Mutating a nanobody against elongation factor P hydroxylase

The target was elongation factor P hydroxylase from Gammaproteobacteria.

Target sequence: MSHAYQDLIKIFNDTFFAEYNTKLELGNDEPIYLPADDAVPYHRIVFARGFYASAMHEIAHWCVAGPQRRLLEDFGYWYEPDGRTEQVQAEFEKVEIRPQAYEWILSLSAGFPFTVSCDNLNGDFEPDRLAFMAKVHQEVVRIFEQGIPPRVEQLSQALREFYQVPELQLCQFEVK

Starting nanobody, numbered sequentially rather than by an antibody scheme: EVQLVESGGGLVQAGGSLRLSCVASGIDVRDDFLAWYRQPPGNERDWVATIWDDDIDYADSVKGRFTVSRDNAKNTLYLQMNSLEPEDTATYYCWDFWDAIWGQGTLVTVSS

Folding the sequences together gives this model.
């Protein structure tokens, strides 16, 4: 199955624009989330470089973000309380567990391969990729036990309909 | 709708203990990614601790002295502060990562 980011843009916008006043759009080199303002009266999730995986990653962070966070501009950090990343870098793994669990669910809903993103964790000491993926997997298990959150469920259903993917089962989520 | 309210601050002598509370509404403390930060007078906010599910991390300056816990029935996050030092003097805030919400803060003053 071919994965064009243009299809993801259409699916996202059809799913969420009416209820959340939010659109997904292609940007340049850096991701950004832009809340609505007088010039552009809708929120924008801007993903970088035209990669399908990059768009899915930003969507997943948006799905974690609560109502008040969705009113704030974000330059792709999503978790820094005052524009600094210094203290949050030590906790970067924790801030990424839930978003990447959502990304995994959404990626499989599109029939798209999922790979954990460890690039923002540290340049000098590489975290164990399999250990991080296991934590993300534990969060997926928890999500299936408690119920898939509404925005993830809505988009998962839309993606599965478009890509002809059957209902997901927990056994499809493998740590490798 | 999402609201965090800190309490329990006050004046305490060095070596003493204090327990701060953060009562949450609009979120569930069991399922959210929460933190304690502090702002010493005239300085920027410093990270103190984070809690995600059962995983708790502390800043090096407070390890072994501060303990985070929660009471799910009261939807409350706690910070137990022991062996307090004058350098711990700050306004203490709780923070919700997913909704980007600060509490209003509670002042802790540690006298020598």
């Amino acid at each position: 199955m071919s994965h064009a980011y243009q299809d993801l843009i259409k699916i996202f916008n059809d799913t969420f624009f009416a209820e959340y006043n939010t659109k997904l759009e292609l940007g340049n080199d850096e991701p950004i989330y832009l809340p609505a303002d007088d010039a552009v009266p809708y929120h924008r999730i801007v993903f970088a470089r035209g990669f399908y995986a990059s768009a899915m990653h930003e969507i997943a962070h948006w799905c974690v973000a609560g109502p008040q966070r969705r009113l704030l501009e974000d330059f792709g950090y999503w978790y820094e309380p005052d524009g600094r990343t210094e203290q949050v870098q030590a906790e970067f793994e924790k801030v990424e567990i839930r978003p990447q669990a959502y990304e995994w669910i959404l990626s499989l809903s599109a029939g798209f391969p999922f790979t954990v993103s460890c690039d923002n964790l540290n340049g000098d000491f590489e975290p164990d990729r399999l250990a991080f993926m296991a934590k993300v997997h534990q969060e997926v298990v928890r999500i299936f036990e408690q119920g898939i959150p509404p925005r993830v469920e809505q988009l998962s259903q839309a993606l599965r309909e478009f890509y002809q993917v059957p209902e997901l089962q927990l056994c499809q989520f493998e740590v490798k | 709708e999402v609201q965090l309210v800190e309490s329990g601050g006050g004046l305490v002598q060095a070596g003493g203990s204090l327990r701060l509370s953060c009562v949450a509404s609009g979120i569930d403390v069991r399922d959210d990614f929460l933190a304690w930060y502090r702002q010493p007078p005239g300085n920027e906010r410093d990270w103190v601790a984070t809690i995600w599910d059962d995983d708790i991390d502390y800043a090096d300056s407070v390890k072994g002295r501060f303990t985070v816990s929660r009471d799910n029935a009261k939807n409350t996050l706690y910070l137990q502060m022991n062996s307090l030092e004058p350098e711990d003097t700050a306004t203490y805030y709780c923070w919700d990562f997913w909704d980007a919400i600060w509490g209003q803060g509670t002042l802790v003053t540690v006298s020598s």

All structures and outcomes here were computed predictions, and none was confirmed by experiment.

Round 1. The nanobody first received F33I/W52Y. F33 in CDR1 had rested against target K94 and V95, and W52 in CDR2 against target R98. Predicted affinity fell, so the starting design remained the current lead. I33 reached only V95, Y52 lay against K94 instead of R98, and framework W47 lost contact with target E91. The smaller side chains probably covered this helix less well, though either mutation could have been responsible.

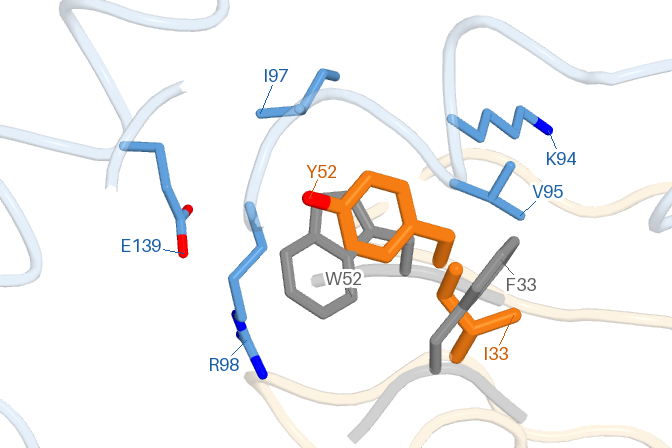
F33I/W52Y near target K94, V95 and R98, with old side chains in gray, new ones in orange and target residues in blue. Dashes in these pictures mark polar contacts in a single prediction; some don't hold up in repeat predictions, and the text doesn't count them.

Round 2. D53H/F97Q/D99E changed CDR2 and CDR3 together. D53 had no stable partner, F97 touched target Y79 and V95 and hydrogen-bonded to R69 through its backbone, and D99 touched target G66 and bonded to the backbone of Q68 and R69. The combination came out ahead in the prediction and became the current lead. H53 hydrogen-bonded to target E139 and leaned on R142, Q97 kept V95 and R69 but lost Y79, and E99 added target P67. The new contacts at 53 and the longer reach at 99 may both have contributed.

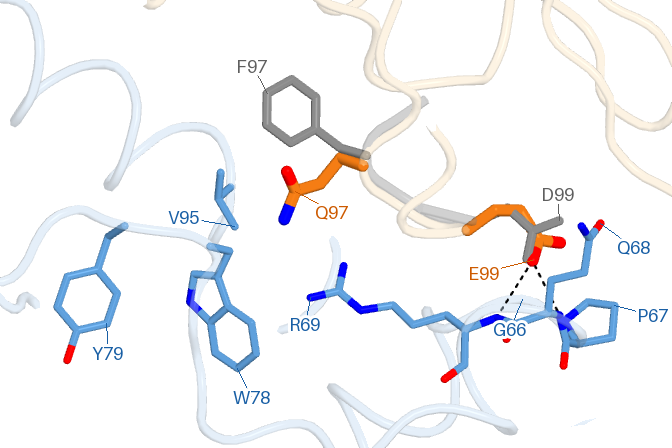
F97Q and D99E beside target G66 to R69, Y79 and V95.

Round 3. In R30S/Y58T, the old R30 had made no lasting target contact, while the backbone of Y58 hydrogen-bonded to target Q87. The calculation favored the pair, and both were carried forward. S30 likewise found no partner, and T58 kept the same bond. Nanobody D57 came against target E91, and D31 lost a backbone bond to target R98. These contacts did not explain the gain.

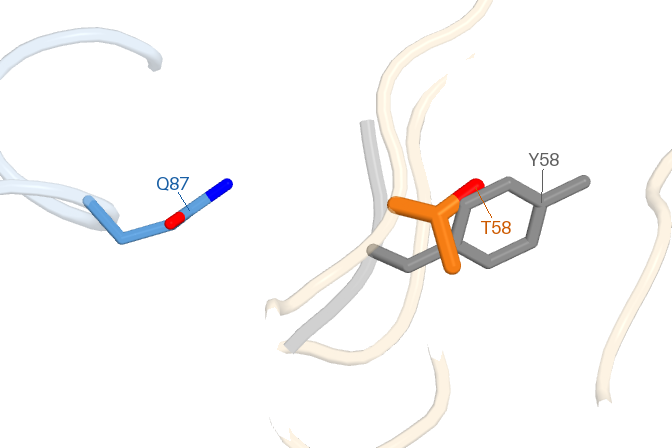
Y58T next to target Q87.

Round 4. T50A/W52H/D57K lay entirely in CDR2. T50 had hydrogen-bonded to target E91, W52 lay against target I97, R98 and E139, and D57 formed a salt bridge with target K94 while sitting near E91. Predicted affinity fell sharply, and the mutations were dropped. The nanobody could no longer be placed reliably, so no new contacts could be read. Losing a hydroxyl, shrinking a large ring and putting a positive charge near K94 were all plausible causes.

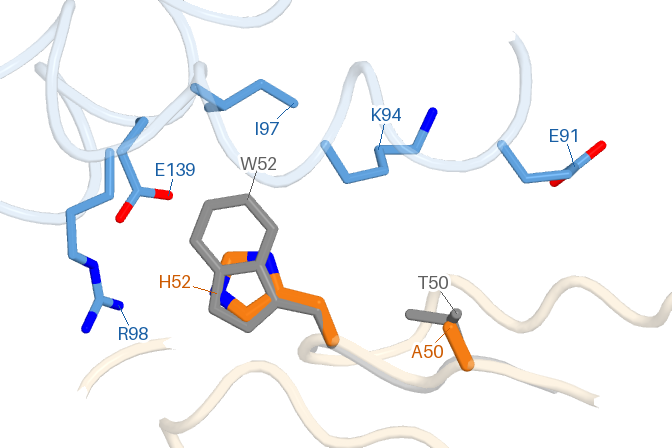
T50A and W52H with target E91, K94, I97, R98 and E139.

Round 5. Q97F restored the starting residue in CDR3, where glutamine had touched target V95 and made a backbone hydrogen bond to R69. The reversal was expected to hurt, so Q97 stayed. F97 still met V95 but lacked the bond to R69, suggesting that in this setting the ring disturbed the loop's fit.

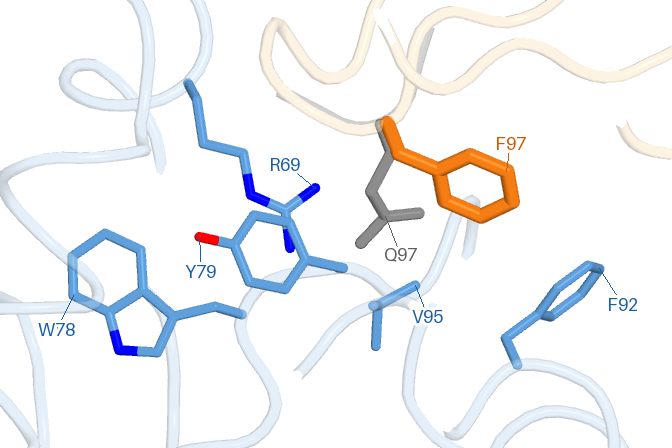
Q97F among target R69, W78, Y79, F92 and V95.

Round 6. D31I replaced a CDR1 aspartate that formed a salt bridge with target R98. Predicted affinity was lower than for the current lead. I31 made no persistent contact with the target, and the likely cost was the charge pair, which a hydrocarbon side chain could not replace.

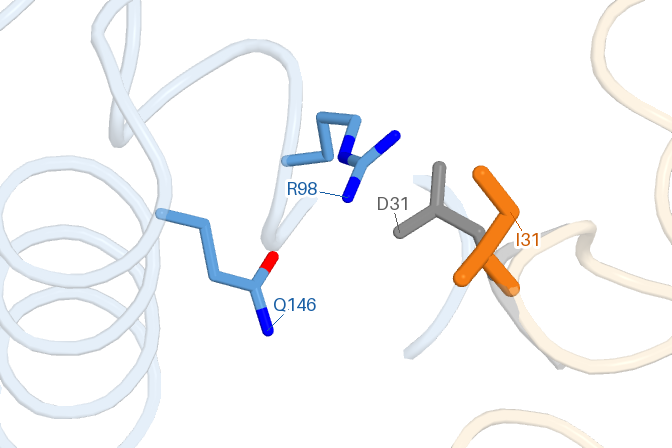
D31I with target R98 and Q146.

Round 7. D57S changed the aspartate that paired with target K94 but also pressed against the negatively charged E91. Predicted affinity rose, and S57 joined the current lead. Serine hydrogen-bonded to both E91 and K94. A small neutral hydroxyl, able to donate and accept, probably suited these opposite charges well enough that relief from repulsion outweighed the lost salt bridge.

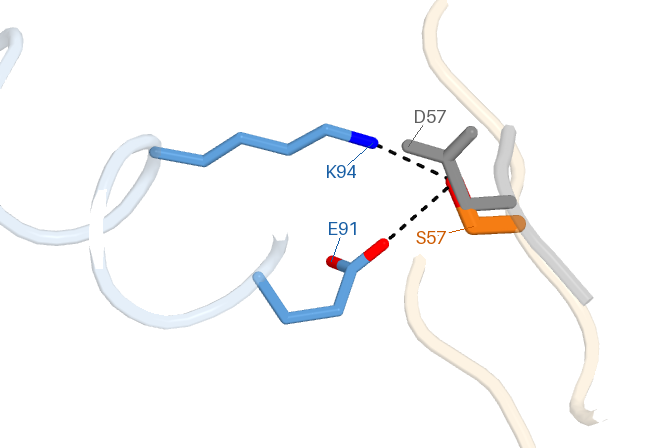
D57S beside target E91 and K94.

Round 8. Q97Y put tyrosine where glutamine had contacted target V95 and R69. It came out behind the new lead in the prediction. Y97 kept those contacts and added target F92, but nanobody E99 no longer rested on target P67 and Q68. Accommodating the ring may have loosened the neighboring part of CDR3.

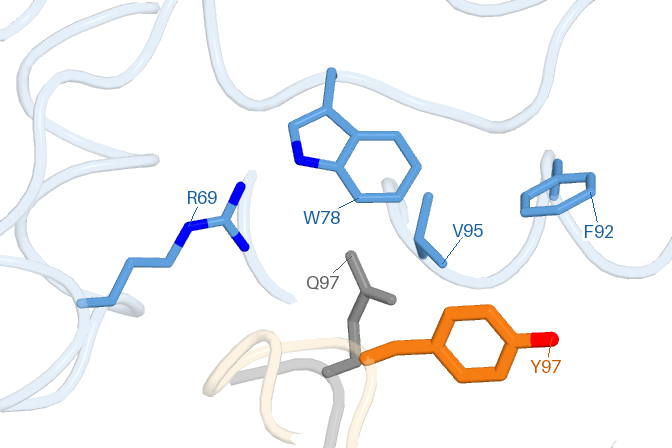
Q97Y among target R69, W78, F92 and V95.

Round 9. D31N/H53I/Q97M altered all three CDRs. On the target, D31 had paired with R98, H53 had hydrogen-bonded to E139 and R142, and Q97 had met V95 and R69. The set was disfavored by the calculation. N31 traded the salt bridge for hydrogen bonds to R98 and R142, I53 merely touched R142, and M97 added target F92. The polar interactions lost at 31 and 53 may have outweighed the additions, though the effects could not be separated.

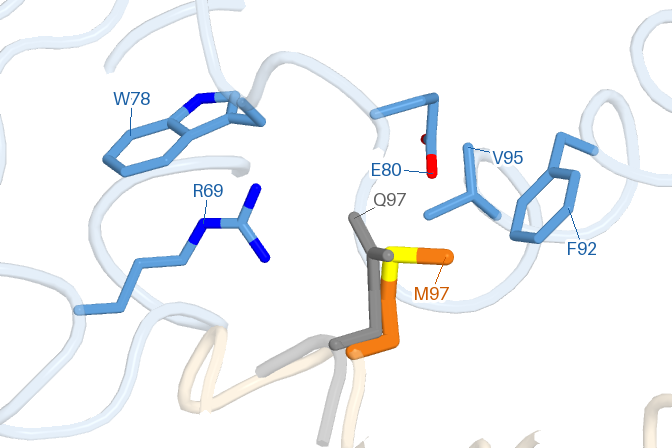
Q97M with target R69, W78, E80, F92 and V95.

Round 10. T58S/Q97L changed residues whose backbones bonded to target Q87 and R69 respectively, with Q97 also touching V95. Predicted affinity fell, and neither was kept. These contacts all survived, while nanobody E99 stopped resting on target Q68 and nanobody V2 gained a backbone bond to it. Such small shifts offered no clear explanation.

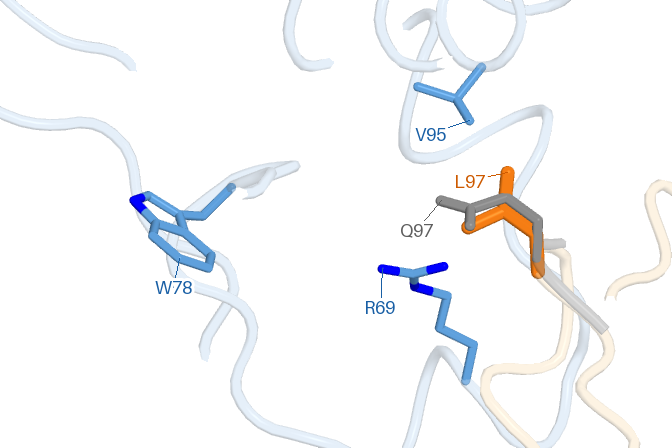
Q97L near target R69, W78 and V95.

Round 11. Q97L/W98Y combined the same leucine, in place of the glutamine at target V95 and R69, with a change next door. W98 had lain against target V64 and R98 and bonded backbone to backbone with G66. Predicted affinity was essentially unchanged, and the current lead stood. Y98 preserved those contacts, and L97 added target Y79. Tyrosine seemed an adequate substitute at 98, although opposing effects of the two mutations could have cancelled.

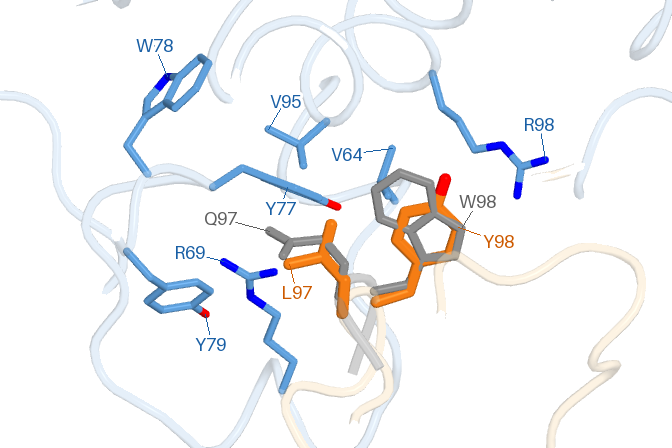
Q97L/W98Y with target V64, R69, Y79, V95 and R98.

Round 12. F33W enlarged the CDR1 ring that sat against target K94 and V95. The calculation disfavored it. W33 kept V95 but touched E91 in place of K94. Isoleucine had also lost K94 in round 1, which suggested that phenylalanine best matched this patch among the residues tried.

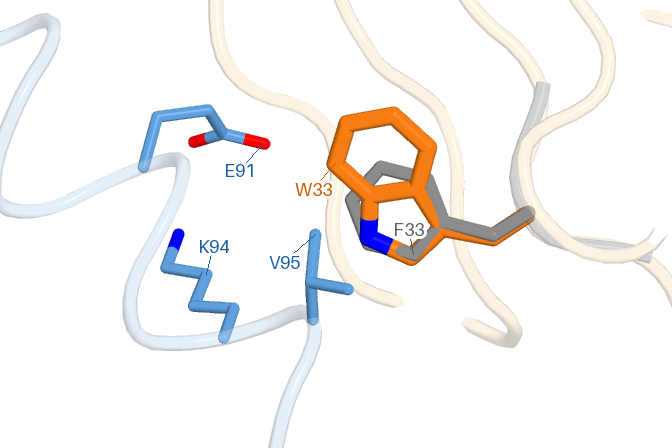
F33W beside target E91, K94 and V95.

Round 13. D31N/A100G replaced the salt-bridge partner of target R98 and the CDR3 alanine resting on target R69. The pair came out far behind in the prediction. N31 hydrogen-bonded to R98 without pairing charges, G100 hardly reached R69, and nanobody V2 and E99 no longer lay against target Q68. Both the lost charge and a looser loop around glycine may have mattered.

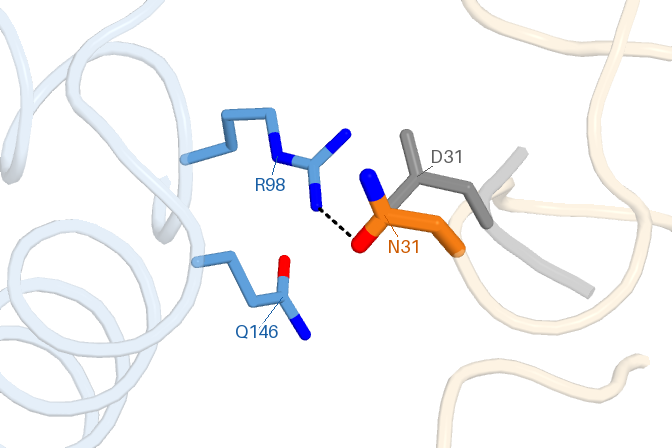
D31N near target R98 and Q146.

Round 14. Q97R/A100D introduced charges where both old residues had contacted target R69, and Q97 also V95. It was expected to hurt greatly. R97 reached target W78 but brought its positive charge close to R69. D100 touched R69 without forming a salt bridge, and nanobody E99 lost target P67 and its backbone-to-backbone bond with R69. Repulsion and a displaced loop were the likely causes.

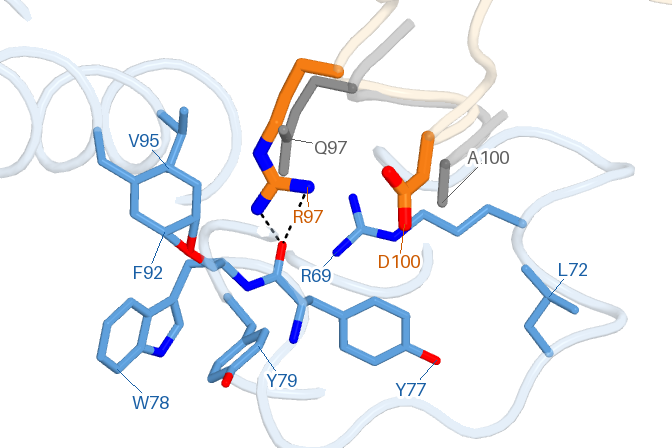
Q97R/A100D among target R69, L72, W78 and V95.

Round 15. H53E/S57H changed two hydrogen-bonding residues, H53 facing target E139 and R142, and S57 facing target E91 and K94. Predicted affinity was much lower, and the current lead was retained. E53 formed a salt bridge with R142 but sat near the similarly charged E139. H57 kept serine's partners while pressing against E91. Repulsion at 53, crowding at 57, or both could have accounted for the loss.

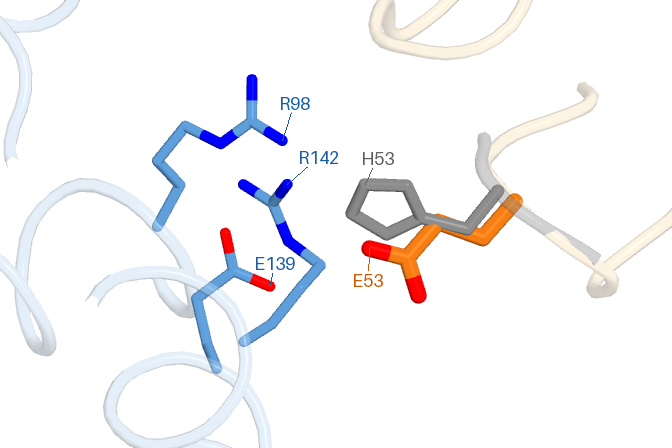
H53E with target R98, E139 and R142.

The best design overall emerged in round 7 and carried R30S/D53H/D57S/Y58T/F97Q/D99E. Its predicted affinity was far higher than that of the start, and its interface was modelled with confidence.

Final sequence: EVQLVESGGGLVQAGGSLRLSCVASGIDVSDDFLAWYRQPPGNERDWVATIWHDDISTADSVKGRFTVSRDNAKNTLYLQMNSLEPEDTATYYCWDQWEAIWGQGTLVTVSS

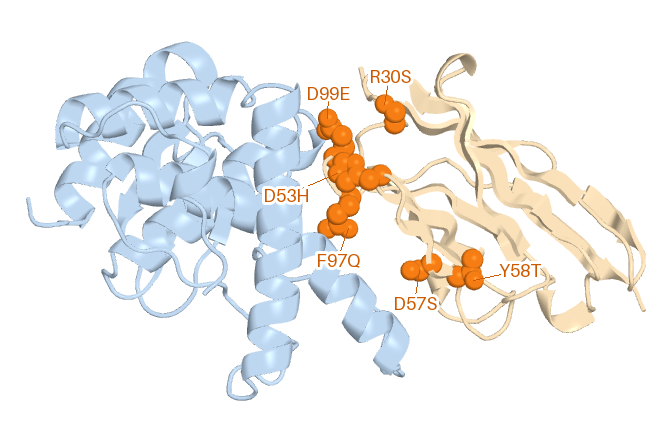
The whole final complex, with the target in pale blue, the nanobody in pale orange and side chains that differ from the start as orange spheres.

The predictions favored polar, largely neutral nanobody residues where the target presented opposite charges together: serine at 57 for E91 and K94, and probably histidine at 53 for E139 and R142, though 53 was never changed alone. Aspartate at 31 suited target R98, and D55 paired with target K94. Nanobody F33, W47 and W52 supplied aromatic surface against the target's helices, supported by hydrogen bonds from T50 to target E91 and from the backbones of T58 and D60 to target Q87.

In CDR3, the predictions favored glutamine at 97, an aromatic ring at 98, glutamate at 99 and alanine at 100, which together held target V64 to R69 through close packing and backbone hydrogen bonds. They disfavored aromatic rings at 97, tryptophan at 33 and loss of the charge at 31. On the evidence of combined mutations, they also argued against shrinking W52 or A100, and against placing a charge beside a like charge on the target, even where it gained a salt bridge.